Antibody Fv design against a Bifidobacterium DUF304 domain-containing protein

Target, the DUF304 domain-containing protein: MNDQPLMDAGDIRLYANRVEMDSGFIFRKTNVYYYSDFYSINISGRWLTIKKSAMKNAVMLQFRNKKQAQEALSIINAHKV

Starting Fv: VH: EVQLVESGGGLIQPGGSLRLSCAASGFTFSSYDMSWVRQAPGKGLEWVSVIYTDGSTKYADSVKGRFTISRDNSKNTLYLQMSSLRAEDTAVYYCARLDNKNFDYWGQGTMVTVSS VL: DIQMTQSPFTLSASVGDRVTITCRASQSDDVSINWYQQKPGKAPKLLIYAATNLESGVPSRFSGSESGTDFTLTISSLQPEDFATYYCQQPDSYPLTFGQGTKVEIK

Predicted starting complex, target first:
């Protein structure tokens, strides 16, 4: 398998069509969020907030700093079709 | 419906001990970090402690060494064991759920009064 | 620790007024904030998270914005039920910290 991330921030990795987020402690889980499903995305500080619909239950991604959050946002905007 | 119900508050003498409980319902308790936040009469909000889903904890400096946060996931209950209580610990104590360090649901609080 | 400085501490306004409350973070622009409303005798309620995102069930007259380390809560047309104290809170690092609060009094 040769699908390498465009950005690797450890627990958060961005690919051409999706973001993967690892969560959990004992029972680690990789959550997959496809850019084509995003209704909106915004940035504040080191956080990206992703809504998959106008509904509640935003997905929040915390990066190490604002520069990483901005890089991730740029990747998503460049690949969101 | 998410609900958080605190209990165990009351009047206690300085140096005394008290245990607060928070009964949680309407969500998967074991999947959320939980916190205590307090508010002295007429004052603002002050974070007290957090317990993570993995059982690790953090405390505000003002309570470190005197308060112990714990959880029992089988009973959906959060606890705060308070000891060596001081007058400045007088406050309403809120149980709160954390989602990405946002306090998205709060109980109605339980009053702790430390007075001689 | 990240300190949050709110202003004003108290404001008086009439129903229908546009109300603006500000909160300043003591550190870099890596910080975001949440806004909470607390009515007398009640627990706080989350209004806005990550500076601009309205929590479900919160009326659309509430909005949040940011510029650098300055954050603003705006109530576009104040209603009688908006009489409350408002707190900002940083969710970025422990200890989690709140602003001192802004009490909104309805004339």
């Amino acid at each position: 398998m040769n699908d390498q991330p465009l950005m690797d921030a450890g627990d958060i990795r961005l690919y051409a069509n999706r973001v993967e987020m690892d969560s959990g402690f004992i029972f680690r889980k990789t959550n997959v969020y496809y850019y084509s499903d995003f209704y909106s995305i915004n940035i504040s500080g080191r956080w990206l907030t992703i809504k998959k619909s106008a509904m509640k239950n935003a997905v929040m991604l915390q990066f190490r700093n604002k520069k990483q959050a901005q890089e991730a946002l740029s990747i998503i905007n460049a690949h969101k079709v | 419906e998410v609900q958080l119900v605190e209990s165990g508050g009351g009047l206690i003498q300085p140096g005394g001990s008290l245990r607060l409980s928070c009964a949680a319902s309407g969500f998967t308790f074991s999947s959320y970090d939980m916190s205590w936040v307090r508010q002295a009469p007429g004052k603002g909000l002050e974070w007290v402690s957090v317990i993570y889903t993995d059982g690790s904890t953090k405390y505000a400096d003002s309570v470190k060494g005197r308060f112990t946060i714990s959880r029992d996931n089988s009973k959906n209950t959060l606890y705060l064991q308070m000891s060596s209580l001081r007058a400045e610990d007088t406050a309403v104590y809120y149980c709160a759920r954390l989602d990405n360090k946002n306090f998205d649901y709060w109980g109605q609080g339980t009053m702790v009064t430390v007075s001689s | 620790d990240i300190q949050m400085t709110q202003s004003p501490f108290t404001l008086s306004a009439s129903v229908g007024d546009r109300v603006t409350i500000t909160c300043r973070a003591s550190q870099s622009d890596d910080v975001s904030i949440n806004w909470y409303q607390q009515k007398p005798g009640k627990a706080p309620k989350l209004l806005i998270y990550a500076a601009t995102n309205l929590e479900s069930g919160v009326p659309s007259r509430f909005s949040g914005s940011e510029s650098g380390t300055d954050f603003t809560l705006t109530i576009s047309s104040l209603q009688p039920e908006d009489f409350a104290t408002y707190y900002c809170q940083q969710p970025d690092s422990y200890p989690l910290t709140f602003g001192q609060g802004t009490k909104v009094e309805i004339k």

The site is a strand surface carrying N42, S44, W47, T49, K51, M60 and Q62, bordered by loop residues F25, R46, K56 and N65 and by K66 in a helix. Binder residues take the prefix H: or L: and are numbered sequentially along each chain; target residues have no prefix. All structures and binding outcomes here come from a prediction model, not from measurement. Each step is compared with the parent, the best design so far.

Under H:N102T + L:T52P, predicted affinity goes down. In CDR-H3, H:T102 gives up a slight touch on M60. In CDR-L2, L:P52 sits more firmly against N42, and L:A51 gains a backbone hydrogen bond to S44. These gains leave the decline unexplained, and the starting design remains the parent.

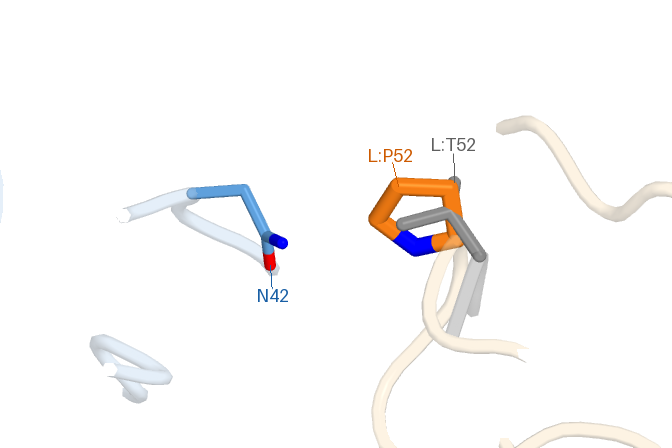
L:T52P beside N42, with the old side chain gray, the new one orange and target residues blue. Dashes in these pictures mark polar contacts in a single prediction; only those that persist from model to model count as bonds in the text.

With H:N100I + L:D29A + L:D92Y present, the predicted hold loosens sharply. The model finds no reliable placement for the Fv. In the parent, H:N100 lies against W47 and M60, L:D29 in CDR-L1 forms a salt bridge with K66, and L:D92 in CDR-L3 pairs with R46 and hydrogen-bonds to W47. Removing both acids from this basic edge is a plausible cause.

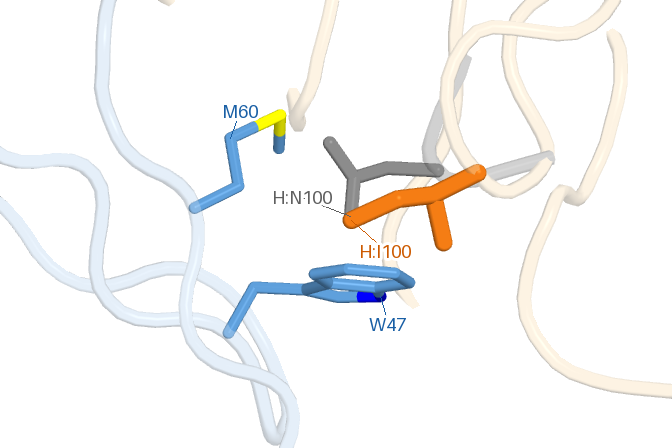
H:N100I laid onto the parent's pose, with W47 and M60.

As a result of H:F103L + L:N53E + L:E55Q, predicted affinity is lost. L:E53 keeps the asparagine's contacts with N42 and T49 and adds a salt bridge to K51. Neutral L:Q55, however, loses the bridge to K56, and L:S56 leaves that lysine too, which may outweigh the new pairing. H:103 makes no steady contact either way.

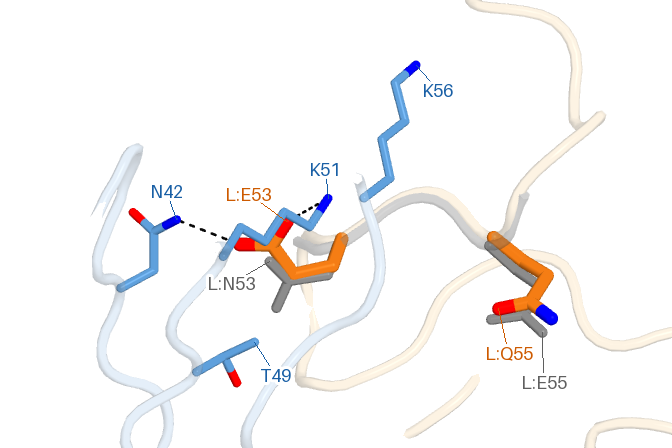
L:N53E and L:E55Q with N42, T49, K51 and K56.

By the model's reckoning, the H:D54E + H:Y105A + L:S32A variant is a weaker binder than the parent. H:E54 in CDR-H2 still rests on F25. L:A32 stays against S44 but lacks the hydroxyl that hydrogen-bonded to it, while H:A105 and L:S56 lose touch with K56. Either loss could contribute.

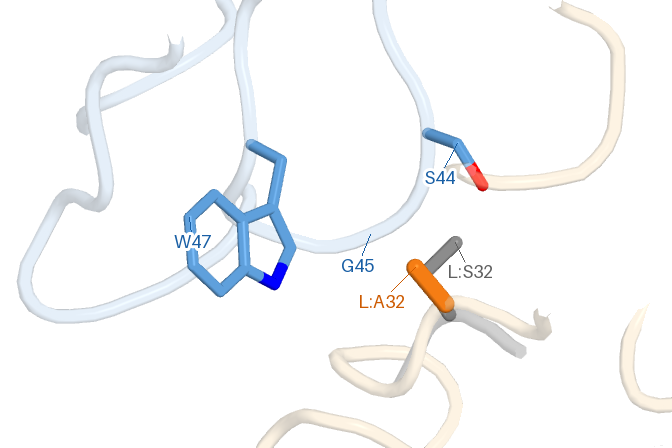
L:S32A with S44, G45 and W47.

The binder bearing L:T52D + L:N53F + L:D92S is predicted to stick far worse than the parent. Its position on the target is uncertain. L:T52 only grazed N42, but phenylalanine cannot reproduce the side-chain hydrogen bonding of L:N53 there, and serine at L:92 has no charge to offer R46.

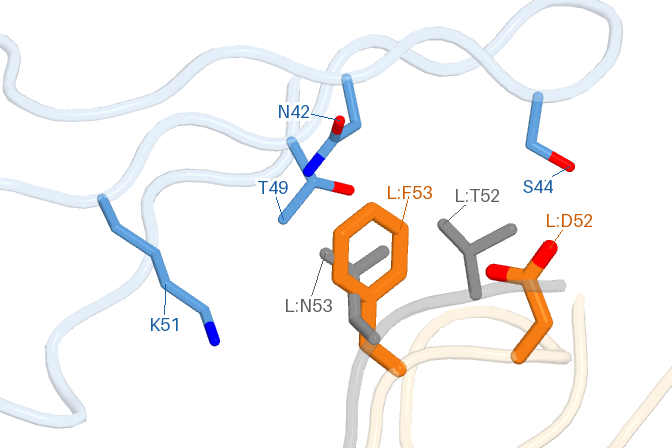
L:N53F and L:T52D with N42, S44, T49 and K51.

Under H:N100R + L:T52R + L:D92G, computed affinity drops steeply. No dependable complex emerges. The changes put arginines by W47 and M60 and beside N42, while removing the acid that paired with R46. Added positive charge may suit this basic surface poorly, and the loss of L:D92 is a recurring suspect.

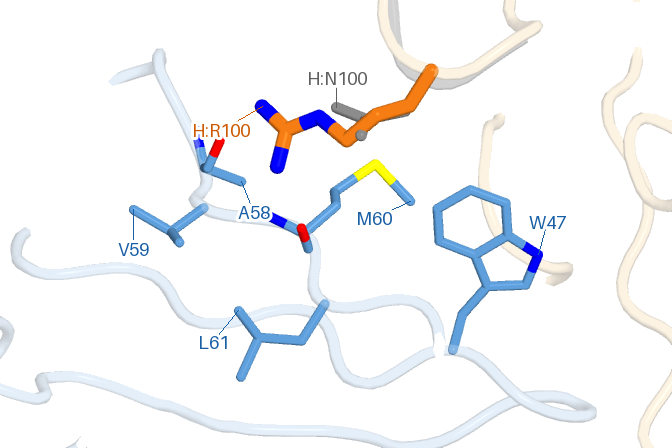
H:N100R laid onto the parent's pose, with W47, A58, V59, M60 and L61.

Provided L:D29I + L:N53V is present, the modelled hold is much looser. The model cannot settle on a binding mode. Branched hydrocarbons replace the polar partners of K66 and N42, and can supply neither the salt bridge nor the side-chain hydrogen bond.

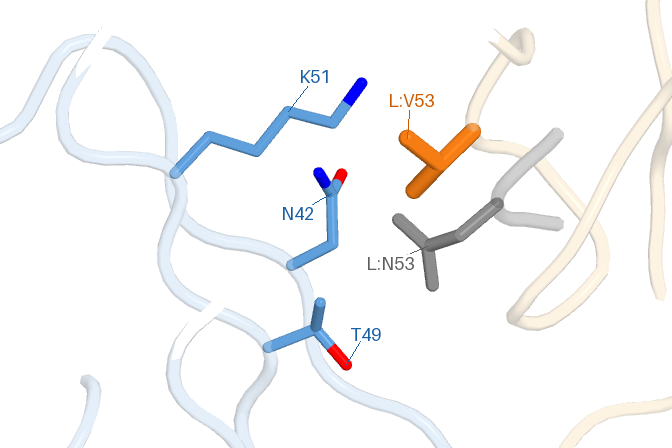
L:N53V with N42, T49 and K51.

As a result of H:Y105F + L:D30I + L:P91E, much of the predicted affinity is lost. The docking is again unreliable. H:Y105 and L:P91 only brushed K56 and W47, respectively. L:D30 had more at stake: it bonds backbone to backbone with R46, lies against N65 and hydrogen-bonds to the K66 backbone. Isoleucine probably fits that polar niche poorly.

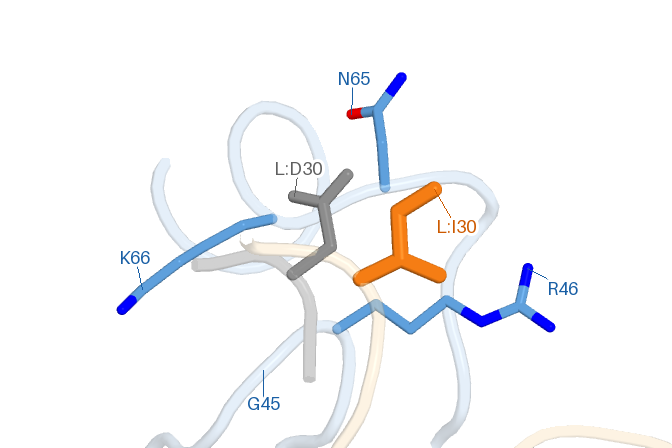
L:D30I with G45, R46, N65 and K66.

By the model's reckoning, the H:N102Q + L:P91L variant is a stronger binder than the parent. H:Q102 grazes M60 much as before. L:L91 now lies against W47 and makes a backbone hydrogen bond to it, while L:D92 loses its own bond to W47. Proline constrains the main chain and lacks an NH, so replacing it plausibly permits the new bond, though neither change is tested alone. This variant becomes the parent.

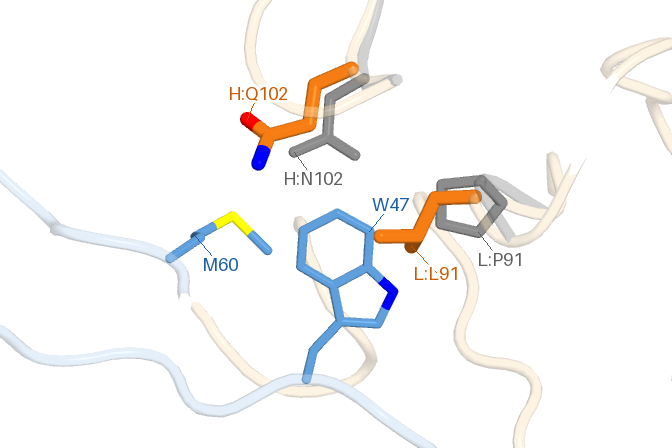
L:P91L and H:N102Q with W47 and M60.

The binder bearing H:N100R + H:Y105T + L:S32T is expected to stick worse than this new parent. H:R100 trades W47 for a hydrogen bond to the M60 backbone, and H:T105 has no steady contact. L:T32 keeps the S44 bond and reaches W47. L:N53 gains contact with K51 and L:D92 a backbone bond to R46, but the bonds from H:K101 to Q62 and from L:L91 to W47 disappear. The larger side chains may disturb the arrangement around the tryptophan.

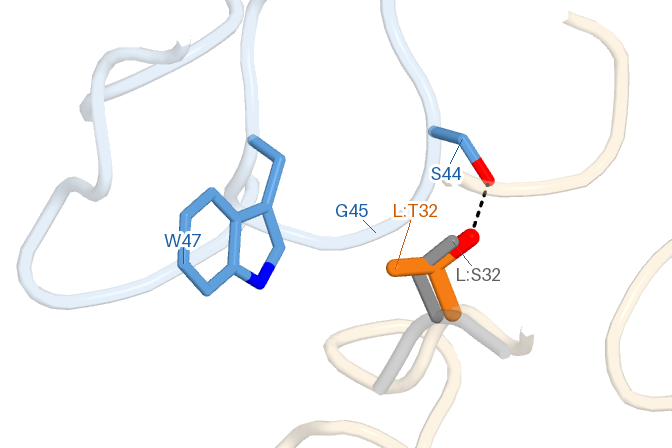
L:S32T with S44, G45 and W47.

Under L:T52R + L:S56H, predicted affinity holds about steady. L:R52 settles against N42 and hydrogen-bonds to the I43 backbone, while L:56 has no steady contact before or after. The extra bond brings no evident benefit, so the parent stays. L:T52R now seems an unlikely sole cause of the earlier steep drop.

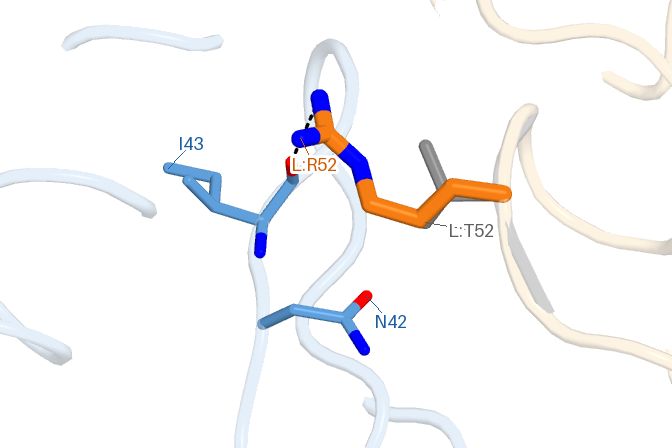
L:T52R with N42 and I43.

With H:Y52F + H:D54S + L:L91A present, the predicted hold tightens. H:52 makes no steady contact in either form, and H:S54 still meets F25, now without a charge beside the ring. L:A91 gives up leucine's packing but keeps the backbone bond to W47, suggesting that the main chain matters more than bulk here. H:K101 moves against W47, though also near the like-charged R46; L:D30 gains packing with R46, and L:N53 loses a hydrogen bond to T49. Credit cannot be divided among the changes, and all pass into the new parent.

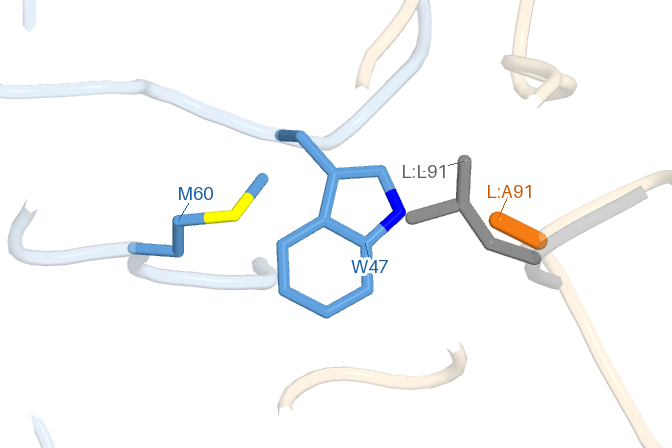
L:L91A with W47 and M60.

As a result of L:D30F + L:N53S, computed affinity falls a long way. The model has no trustworthy placement to inspect. A large ring replaces the small acid among R46, N65 and K66, and serine may be too short to span N42, T49 and K51 as L:N53 does.

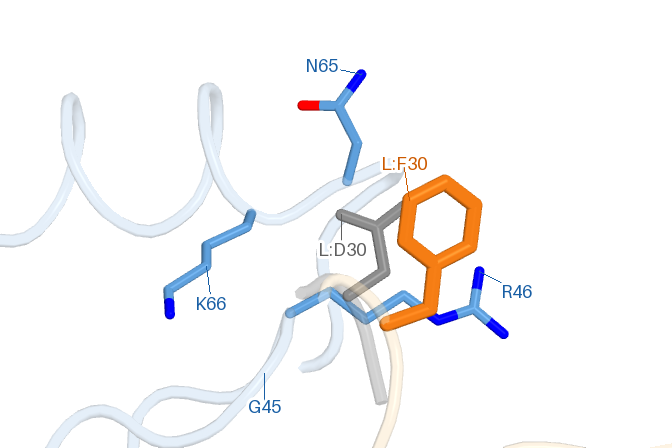
L:D30F with G45, R46, N65 and K66.

By the model's reckoning, the H:D99E + L:I33V + L:S93D variant is about as good a binder as the parent. H:99 and L:33 have no steady target contact in either form. L:D93, like the serine, only skims R46, so an acid near an arginine need not form a salt bridge. The parent is kept.

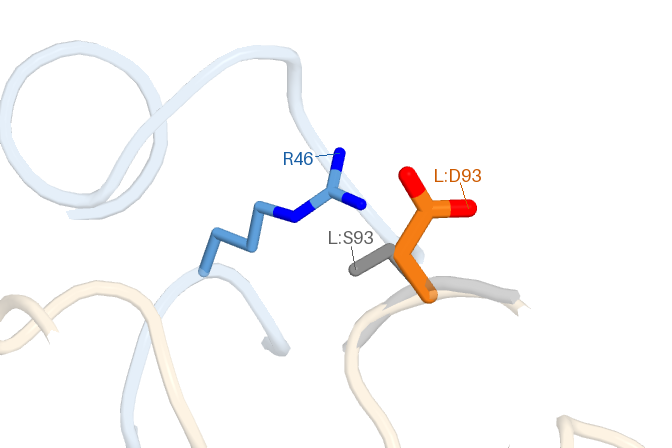
L:S93D beside R46.

The binder bearing L:D30F + L:A50G is predicted to stick far worse than the parent. L:F30 retains the backbone pairing with R46 but loses the packing with R46 and N65 and the bond to K66. L:G50 gives up only a faint touch on T49, and H:K101 is no longer close to R46. Both variants with L:D30F fall sharply, which implicates that change.

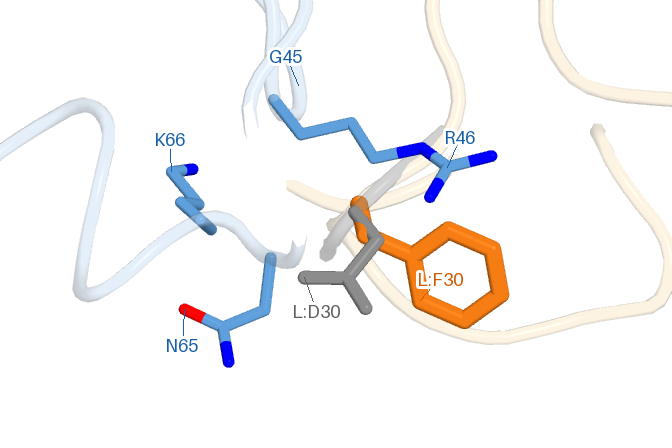
L:D30F shown with G45, R46, N65 and K66.

Under H:S54T + L:D29N + L:V31A, predicted affinity goes down. H:T54 still meets F25, and L:A31 skims G45 as the valine did. L:N29 only brushes G45 and K66, whereas the aspartate lay against K66, and L:D92 loses a backbone bond to Q62. Weaker attraction to the lysine is a reasonable explanation, and the parent stands.

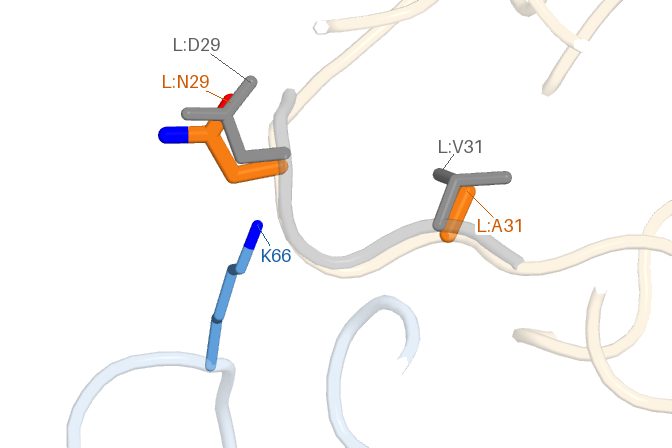
L:D29N and L:V31A with K66.

The best design overall differs from the start by H:Y52F + H:D54S + H:N102Q + L:P91A. It is predicted to bind far better than the start, with a confidently modelled interface.

Final Fv: VH: EVQLVESGGGLIQPGGSLRLSCAASGFTFSSYDMSWVRQAPGKGLEWVSVIFTSGSTKYADSVKGRFTISRDNSKNTLYLQMSSLRAEDTAVYYCARLDNKQFDYWGQGTMVTVSS VL: DIQMTQSPFTLSASVGDRVTITCRASQSDDVSINWYQQKPGKAPKLLIYAATNLESGVPSRFSGSESGTDFTLTISSLQPEDFATYYCQQADSYPLTFGQGTKVEIK

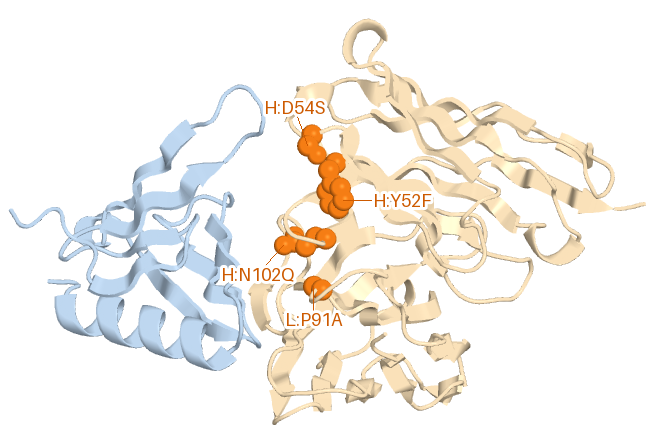
The final complex, with the target pale blue, the binder pale orange and side chains that differ from the start as orange spheres.

The predictions favor a binder that meets the basic edge at R46 and K66 with short acids: aspartate at L:29, L:30 and L:92. Across the strands they favor hydrogen-bonding side chains, with asparagine at L:53 for N42, and serine at L:32 and the untested framework L:E66 for S44. W47 is best served by a non-proline residue such as alanine at L:91, bonding through its backbone, alongside H:N100 and H:K101, which also reaches Q62. Framework L:Y49 covers A58 and M60, and a small neutral serine at H:54 fits beside F25.

The predictions argue against removing those aspartates, putting hydrophobic side chains at L:30 or L:53, or accepting a new contact at the expense of the bonds to W47 and Q62. Because every step combines changes, the firmest guidance concerns L:29, L:30, L:53 and L:92, where every variant carrying a replacement is predicted to bind less well.